The starting design was an antibody Fv set against the core-binding (CB) domain-containing protein of Actinocatenispora sera. Every structure and every gain or loss in binding described here came from a computational prediction, not from an experiment.

Target sequence: MFRDYAEQWMRGQTFDESTRESVEYRVRKHLYPMLGDRPLSKINPGLIRDWDRSLYDVLSASTRSVVFAHLRAILGAAVDDEKIVKNPCTARSVRQPRH

Starting design: VH: DVQLQESGPSLVKPSQTLSLTCSVTGDSITRKFWSWIRKFPGNRLEYMGYVYYSGSAAYNPSLKSRISITRDTSKNQYYLDLNSVTTEDTATYYCANEDLSYWGQGTLVTVSA VL: DIVLTQSPATLSVTPGNSVSLSCRASQSIGSMFHWYQQKSHESPRLLIKYIKRLASGIPSRFRGRGRGTRFRLSINSVETEDFGMYFCQQDNERPITFGGGTKLEIK

Structure prediction before any mutation:
């Protein structure tokens, strides 16, 4: 599940305490409601577009950009760990929020 | 329909530990953040911290050496412990859900000798 | 810590008139900005989340606006039940912080 991998990923990072608490807060608050109970293999570009759309009217572009960067980093690590083949955040149909 | 209710002593002596309980009904405390906030005399609000359902917590840095927030998922309750209190900790204490849309009714705790 | 500065501290108004309350953040907080109302002997009540989204059950006479570091709450045609304290709050960065409050009172 995405939640289990993301929690493990956050534990393995060398964040200072302030950064760690902020990253954990954003990941838990904004990624887990839609993505947390999904298998990593089921997080496809379509789901990421749905997730991004669900936050569009709620968050500013700058806040969405930070949260998106966390998702991209976690899924990039999942590629490096051979849990998935390709990072779905890099798909052409997925528009990265601009600041 | 989510309801939160604070319980605990209304009077605590200086240097003691203030201990409060939040009982949650209408929602499970699993998979969410659960918060403590206090309101000082003079209408100043301070967010104290939260506990995540896993037991992980994060605190306001101003309180970090004195505060502990814990939970018991089997009782659907979470708790505040504030150590070494002074009269400046006199406040109304609230528990609240993740997005602060549901608040308990508040409990006034007076710290006095 | 992000400081939220509310002004004015007290605002006296005759029912039926409109008012505007200000909140300024010490640094940019994006859209992670919310308003609360607290009446005497009641708990805080969420009014507006994410700058401008009315919470459930909040009348349309309340309106939020703002960007970056400057935010406002407007109340069109103030009603007698609107008197009380108003607080702004941010959760862009920990610790979560509140403004010092604006007291809305009858003139």
């Amino acid at each position: 599940m995405f939640r289990d991998y993301a929690e493990q990923w956050m534990r393995g990072q060398t964040f200072d305490e302030s950064t760690r608490e902020s990253v954990e807060y954003r990941v838990r608050k904004h990624l887990y409601p839609m993505l947390g109970d999904r298998p990593l293999s089921k997080i496809n570009p379509g789901l990421i577009r749905d997730w991004d759309r669900s936050l569009y009217d709620v968050l500013s572009a700058s806040t969405r950009s930070v949260v998106f960067a966390h998702l991209r980093a976690i899924l990039g690590a999942a590629v490096d760990d051979e849990k998935i083949v390709k990072n779905p955040c890099t798909a052409r149909s997925v528009r990265q929020p601009r600041h | 329909d989510v309801q939160l209710q604070e319980s605990g002593p209304s009077l605590v002596k200086p240097s003691q530990t203030l201990s409060l309980t939040c009982s949650v009904t209408g929602d499970s405390i699993t998979r969410k953040f659960w918060s403590w906030i206090r309101k000082f005399p003079g209408n100043r609000l301070e967010y104290m911290g939260y506990v995540y359902y896993s037991g992980s917590a994060a605190y306001n840095p101003s309180l970090k050496s004195r505060i502990s927030i814990t939970r018991d998922t089997s009782k659907n309750q979470y708790y505040l412990d504030l150590n070494s209190v002074t009269t400046e900790d006199t406040a109304t204490y609230y528990c609240a859900n993740e997005d602060l849309s549901y608040w308990g009714q508040g409990t006034l705790v007076t710290v006095s000798a | 810590d992000i400081v939220l500065t509310q002004s004015p501290a007290t605002l006296s108004v005759t029912p039926g008139n409109s008012v505007s309350l200000s909140c300024r953040a010490s640094q940019s907080i994006g859209s992670m900005f919310h308003w609360y109302q607290q009446k005497s002997h009641e708990s805080p009540r969420l009014l507006i989340k994410y700058i401008k989204r009315l919470a459930s059950g909040i009348p349309s006479r309340f309106r939020g606006r703002g960007r970056g570091t400057r935010f406002r709450l407007s109340i069109n045609s103030v009603e007698t039940e609107d008197f009380g304290m108003y607080f702004c709050q941010q959760d862009n960065e920990r610790p979560i912080t509140f403004g010092g409050g604006t007291k809305l009172e009858i003139k």

Residues are numbered sequentially along each chain, not by an antibody scheme. H: and L: mark the heavy and light chains, and unprefixed residues belong to the target.

The Fv straddled a helical face. H:Phe33 lay against Tyr25, Arg28 and Lys29, with H:Tyr50 and H:Tyr52 alongside, and H:Arg31 paired with Asp37. CDR-L3 made salt bridges from L:Asp91 to Lys29 and from L:Arg94 to Glu21. CDR-L1 and CDR-L2 met the stretch from Asp57 to Ser60, where a helix runs into a loop. Each variant was built on and compared with the template, the best design up to that point.

## Variant 1: H:Phe33Asp/L:Gly30Ser

This pair was predicted to be very harmful. H:Phe33 in CDR-H1 had rested on Tyr25, Arg28 and Lys29, while L:Gly30 in CDR-L1 only grazed Ser60 and Thr63. The variant could not be placed reliably on the target. Losing the aromatic ring is a plausible cause, but the two changes were not separated.

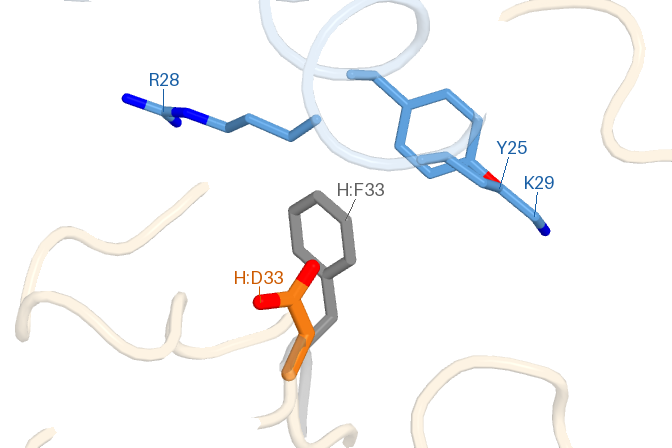
H:Phe33Asp laid onto the template's pose near Tyr25, Arg28 and Lys29, with the old side chain gray, the new one orange and target residues blue. Here and below, any dashes link polar atoms that lie close in one sampled model; only those that persist from model to model count as bonds in the text.

## Variant 2: L:Ser31Asn/L:Arg94Phe

The variant scored above the template and replaced it. In CDR-L1, L:Ser31 had hydrogen-bonded to the Ser60 backbone, whereas the asparagine bonded to the backbones of Asp57 and Val58. In CDR-L3, L:Phe94 gave up the salt bridge to Glu21 but kept contact with Tyr25. H:Tyr50 also gained a hydrogen bond to Arg28. An amide suits exposed backbone and a ring suits a tyrosine, so either change could have supplied the gain.

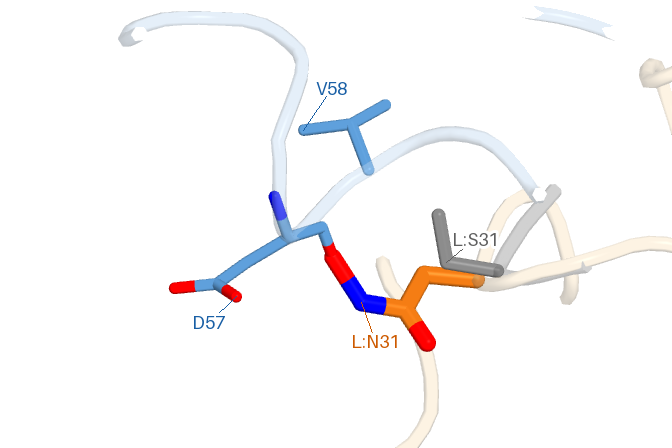
L:Ser31Asn near Asp57 and Val58, with the old binder laid onto the new pose.

## Variant 3: H:Ala58Gln

H:Ala58Gln was predicted to be harmless but no help, and the template stayed. The glutamine in CDR-H2 kept alanine's contact with Glu21 and added a hydrogen bond to Glu24. Elsewhere L:Asn92 lost its bond to Thr63, which may have cancelled any benefit.

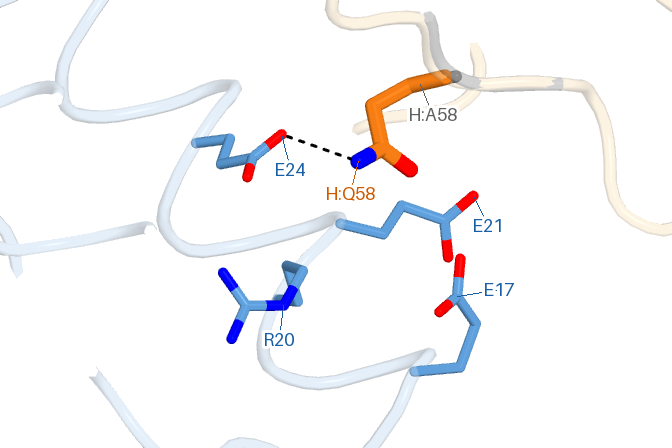
H:Ala58Gln with Glu17, Arg20, Glu21 and Glu24.

## Variant 4: H:Tyr52Glu

This change scored level with the template and was not kept. H:Tyr52 in CDR-H2 had bonded to Arg3 and touched Glu7, Arg28 and Tyr32. Glutamate still lay against Arg28 but brought a like charge close to Glu7. The pose shifted: H:Tyr50 and H:Tyr53 gained contacts, while H:Arg31 left both its partner Asp37 and the like-charged Arg3, and H:Ser56 lost its bond to Arg28. Gains and losses apparently balanced.

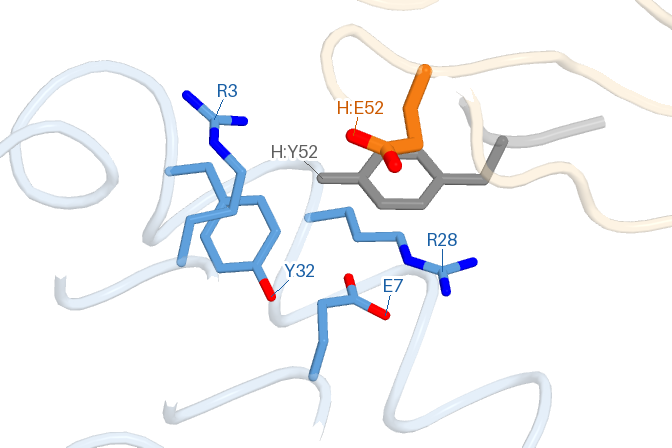
H:Tyr52Glu with Arg3, Glu7, Arg28 and Tyr32.

## Variant 5: L:Met32Thr

L:Met32Thr was predicted to be helpful and entered the template. The methionine in CDR-L1 had lain against His30, Val58 and Leu59, while threonine only brushed His30, Leu59 and Thr63. Its neighbour L:Asn31 traded the bond to Asp57 for side-chain bonds to the Val58 and Ser60 backbones, and settled against Leu59. The smaller residue may have let the loop seat better, despite the loss of the H:Ser56 bond to Arg28.

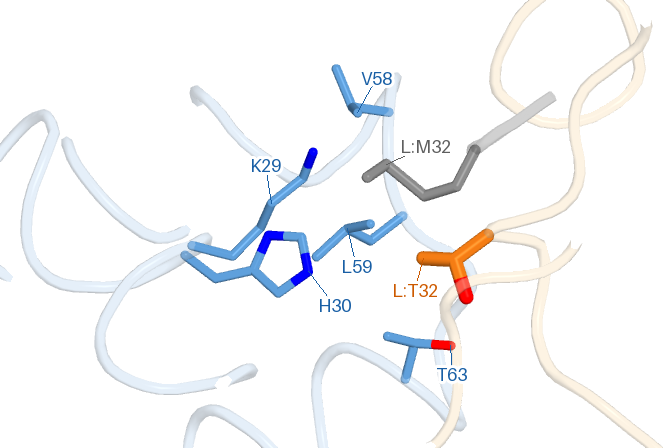
L:Met32Thr with Lys29, His30, Val58, Leu59 and Thr63.

## Variant 6: L:Gly30Phe/L:Asp91Asn

Together these changes scored far below the template, and no dependable pose emerged. L:Gly30 had sat just off Ser60, Ser62 and Thr63, where a ring might not fit. L:Asp91 had bonded to Tyr25 and paired with Lys29, and neutral asparagine cannot form that salt bridge. Either change could have been responsible.

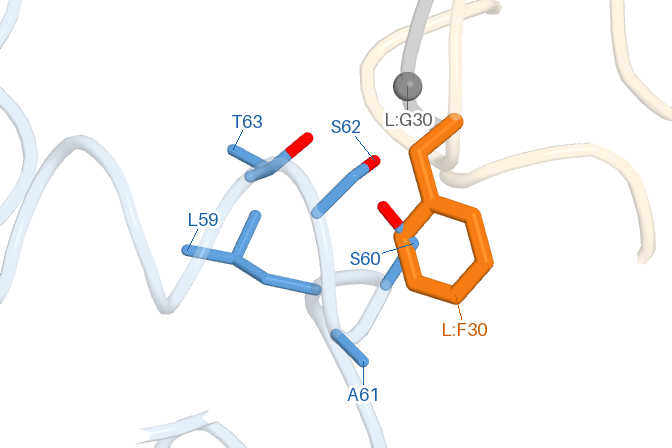
L:Gly30Phe laid onto the template's pose near Leu59, Ser60, Ala61, Ser62 and Thr63.

## Variant 7: H:Tyr52Met

Methionine was predicted to be helpful here and was carried forward. It dropped tyrosine's bond to Arg3 and contact with Glu7 but still lay against Arg28 and Tyr32. H:Tyr50 and L:Phe94 both gained contact with Tyr25. A flexible, uncharged side chain may have let these rings close in while preserving the Tyr32 contact that glutamate had lost.

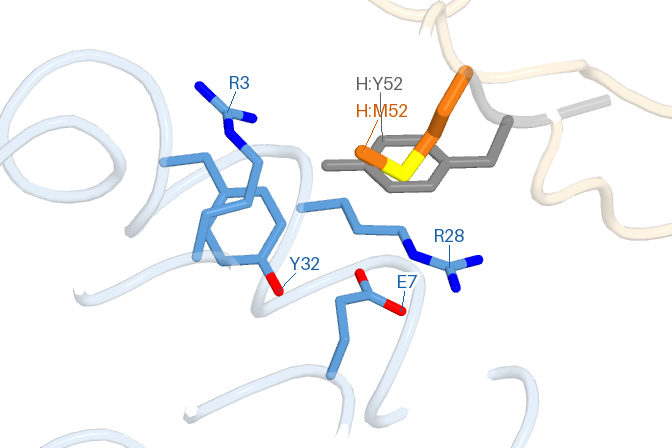
H:Tyr52Met with Arg3, Glu7, Arg28 and Tyr32.

## Variant 8: L:Gly30Asp

L:Gly30Asp scored below the template. Where glycine had hardly reached the target, aspartate hydrogen-bonded to Ser62 and Thr63. The added bonds do not explain the decline. Stripping water from a carboxylate, or losing glycine's backbone freedom, may have cost more than they returned.

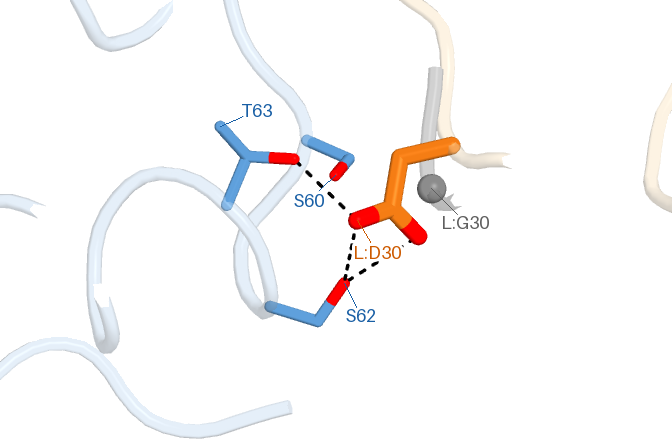
L:Gly30Asp with Ser60, Ser62 and Thr63.

## Variant 9: H:Ala58Gln

On the updated template, this change was predicted to be harmful. Alanine now only skimmed Arg28, and glutamine reached the Glu21 backbone with a hydrogen bond. H:Tyr50, however, lost contact with Tyr25. A change that had been neutral earlier may now have disturbed a more closely fitted patch.

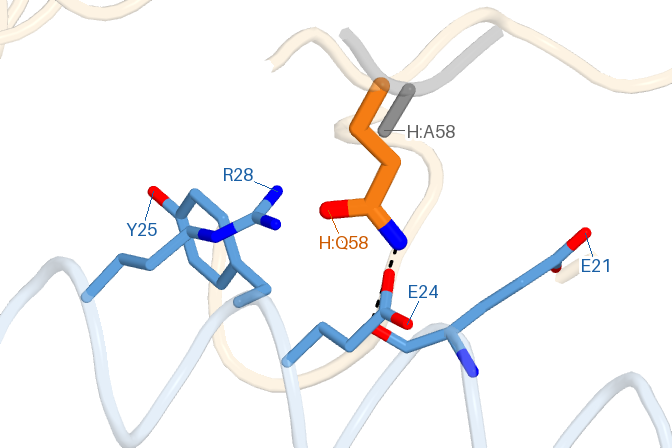
H:Ala58Gln with Glu21, Glu24, Tyr25 and Arg28.

## Variant 10: H:Phe33Trp

The larger ring scored far below phenylalanine. Tryptophan kept Tyr25 and Lys29 but lost Arg28. Although L:Asp91 gained a backbone bond to Tyr25, H:Tyr50 came away from that residue and L:Asn31 lost its bonds to Val58 and Ser60. Extra bulk at the centre seems to have unsettled both chains.

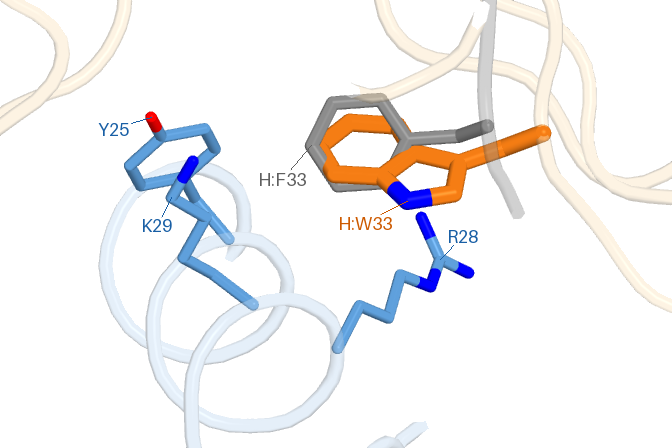
H:Phe33Trp with Tyr25, Arg28 and Lys29.

## Variant 11: L:Ile96Phe

L:Ile96Phe was predicted to be strongly harmful. Both side chains touched Tyr25 from CDR-L3, but with the ring present H:Tyr50 and L:Phe94 lost Tyr25, and L:Tyr50 lost Leu59. A new salt bridge from H:Glu98 to Lys29 did not compensate. The phenylalanine probably crowded its neighbours.

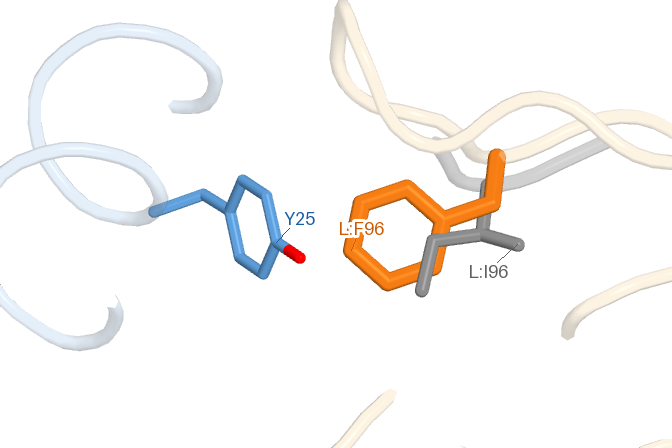
L:Ile96Phe with Tyr25.

## Variant 12: H:Asp99Trp

This variant scored below the template. H:Asp99 in CDR-H3 had been at the edge of contact with Lys29, and tryptophan lay directly against it. The contacts offer no clear reason for the drop, though removing a negative charge near lysine may have mattered.

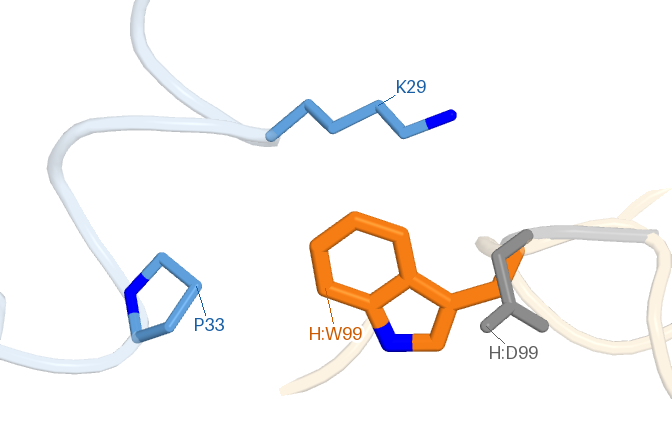
H:Asp99Trp with Lys29 and Pro33.

## Variant 13: L:Asn31Gln

Lengthening this side chain by one methylene was predicted to be very harmful. Glutamine still touched Leu59 and Ser60 but lost the bonds to the Val58 and Ser60 backbones. The salt bridge from H:Arg31 to Asp37 also disappeared. Backbone groups have little freedom to move, so the amide probably needed asparagine's exact reach.

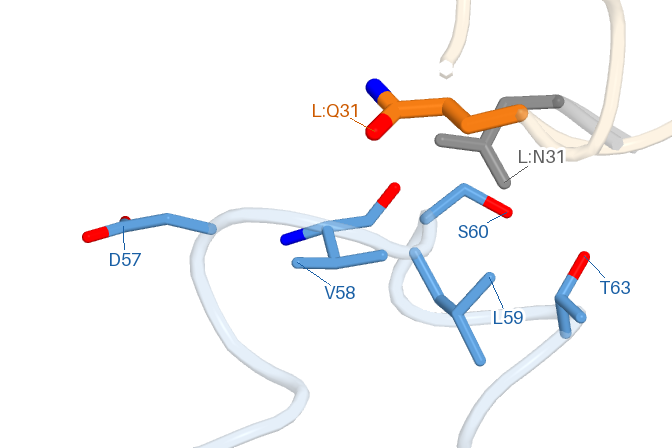
L:Asn31Gln with Asp57, Val58, Leu59, Ser60 and Thr63.

## Variant 14: L:Arg53Tyr

The change was predicted to be harmless, with no gain, and arginine was retained. Both residues bonded from CDR-L2 to the Asp57 backbone. This suggests that the position needed a hydrogen-bond donor more than a positive charge.

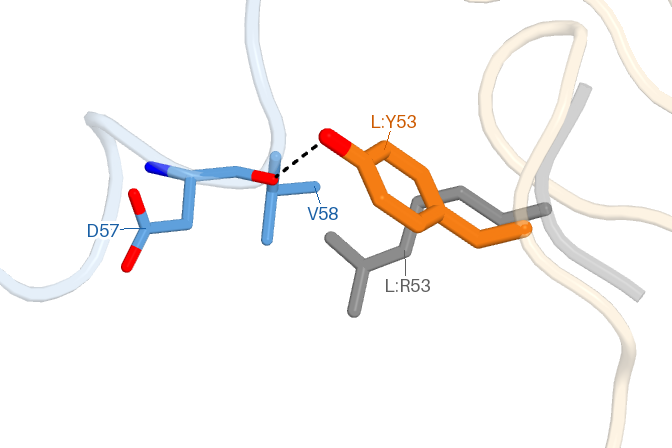
L:Arg53Tyr with Asp57 and Val58.

## Variant 15: H:Lys32Gly/H:Ala58Gln

This combination scored below the template. Neither lysine nor glycine at H:32 in CDR-H1 made lasting contact with the target, and H:Gln58 again bonded to the Glu21 backbone. H:Pro61 reached Glu21 and H:Glu98 paired with Lys29, but H:Arg31 lost Asp37. The glutamine had already been unfavorable alone, so the effect of the glycine remained unclear.

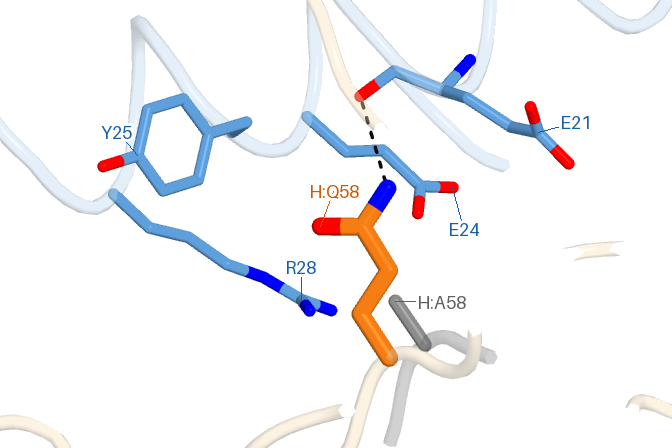
H:Ala58Gln with Glu21, Glu24, Tyr25 and Arg28.

## Variant 16: L:Phe94Lys

L:Phe94Lys was predicted to do severe harm. Phenylalanine had rested on Glu21 and Tyr25, with its backbone bonded to Ser22. The lysine variant's placement was too uncertain to read contacts from. Although a positive charge might seem to suit Glu21, the ring's broad surface was probably worth more.

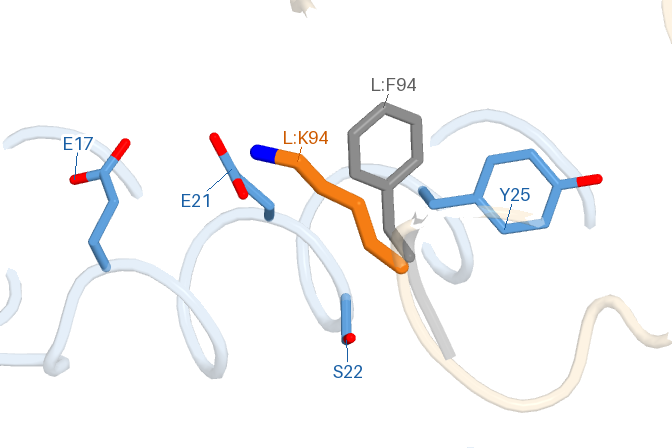
L:Phe94Lys laid onto the template's pose near Glu17, Glu21, Ser22 and Tyr25.

## Variant 17: H:Ala58Gln/L:Gly30Asp

The pair scored far below the template, a steeper fall than either change gave alone. H:Gln58 bonded to the Glu21 backbone and L:Asp30 to Thr63, where the smaller originals had made only glancing contact. Meanwhile L:Asn31 lost Leu59 and its bonds to Val58 and Ser60. New bonds at the edges apparently displaced more valuable ones.

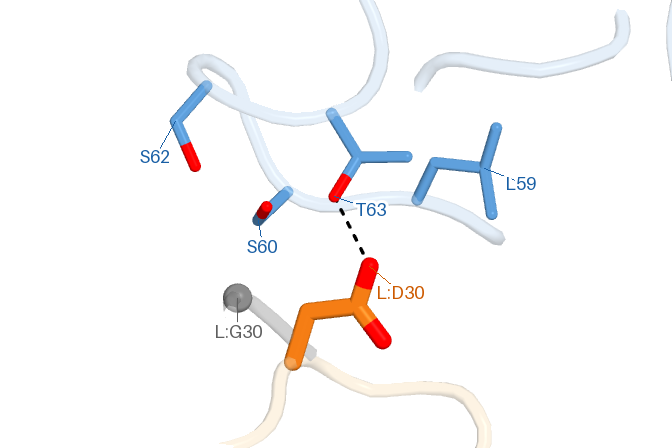
L:Gly30Asp with Leu59, Ser60, Ser62 and Thr63.

## Variant 18: H:Phe33Asn

Asparagine at H:33 was predicted to be very harmful. It lost Tyr25 and scarcely reached Arg28 and Lys29. A small polar side chain probably could not fill the space that phenylalanine occupied, just as tryptophan had seemed to overfill it.

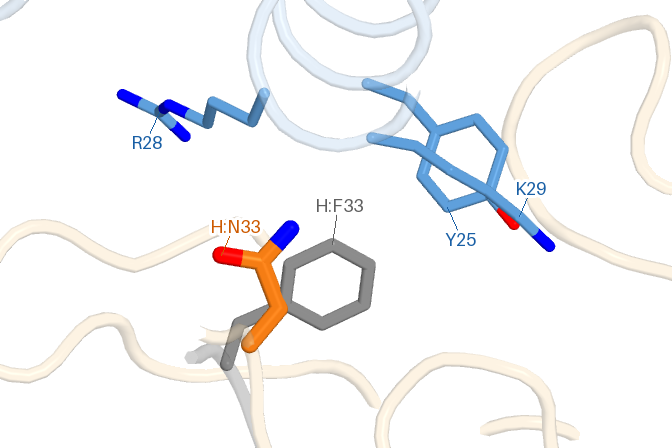
H:Phe33Asn with Tyr25, Arg28 and Lys29.

## The final design

Variant 7 was the best overall, carrying H:Tyr52Met/L:Ser31Asn/L:Met32Thr/L:Arg94Phe. It was predicted to bind far better than the starting design, with moderate confidence in the modelled interface.

Final design: VH: DVQLQESGPSLVKPSQTLSLTCSVTGDSITRKFWSWIRKFPGNRLEYMGYVMYSGSAAYNPSLKSRISITRDTSKNQYYLDLNSVTTEDTATYYCANEDLSYWGQGTLVTVSA VL: DIVLTQSPATLSVTPGNSVSLSCRASQSIGNTFHWYQQKSHESPRLLIKYIKRLASGIPSRFRGRGRGTRFRLSINSVETEDFGMYFCQQDNEFPITFGGGTKLEIK

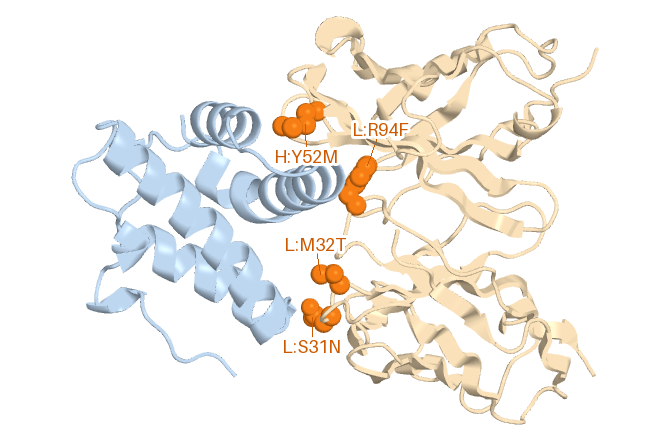
The whole final complex, with the target pale blue, the binder pale orange and the side chains that differ from the start as orange spheres.

## What the target wants

The predictions favored a closely fitted, largely hydrophobic patch around Tyr25 and the long side chains of Arg28 and Lys29. It was built from H:Phe33, H:Tyr50, L:Phe94 and L:Ile96, with L:Asp91 bonding to Tyr25 and flexible H:Met52 covering Arg28 and Tyr32.

At the second patch, from Asp57 to Ser60, they favored hydrogen bonds to the target's backbone: asparagine at L:31, a small threonine beside it at L:32, and a donor such as arginine or tyrosine at L:53. L:Tyr50 covered Val58 and Leu59. Salt bridges from H:Arg31 to Asp37 and from the framework residue H:Lys64 to Glu17 and Glu21 lined the rim, though neither position was varied.

The predictions disfavored a larger or a small polar residue at H:33, a ring at L:96, lysine at L:94, a longer amide at L:31 and tryptophan at H:99. L:Gly30 and H:Ala58 were best left small, since the extra hydrogen bonds made from those positions never improved predicted binding.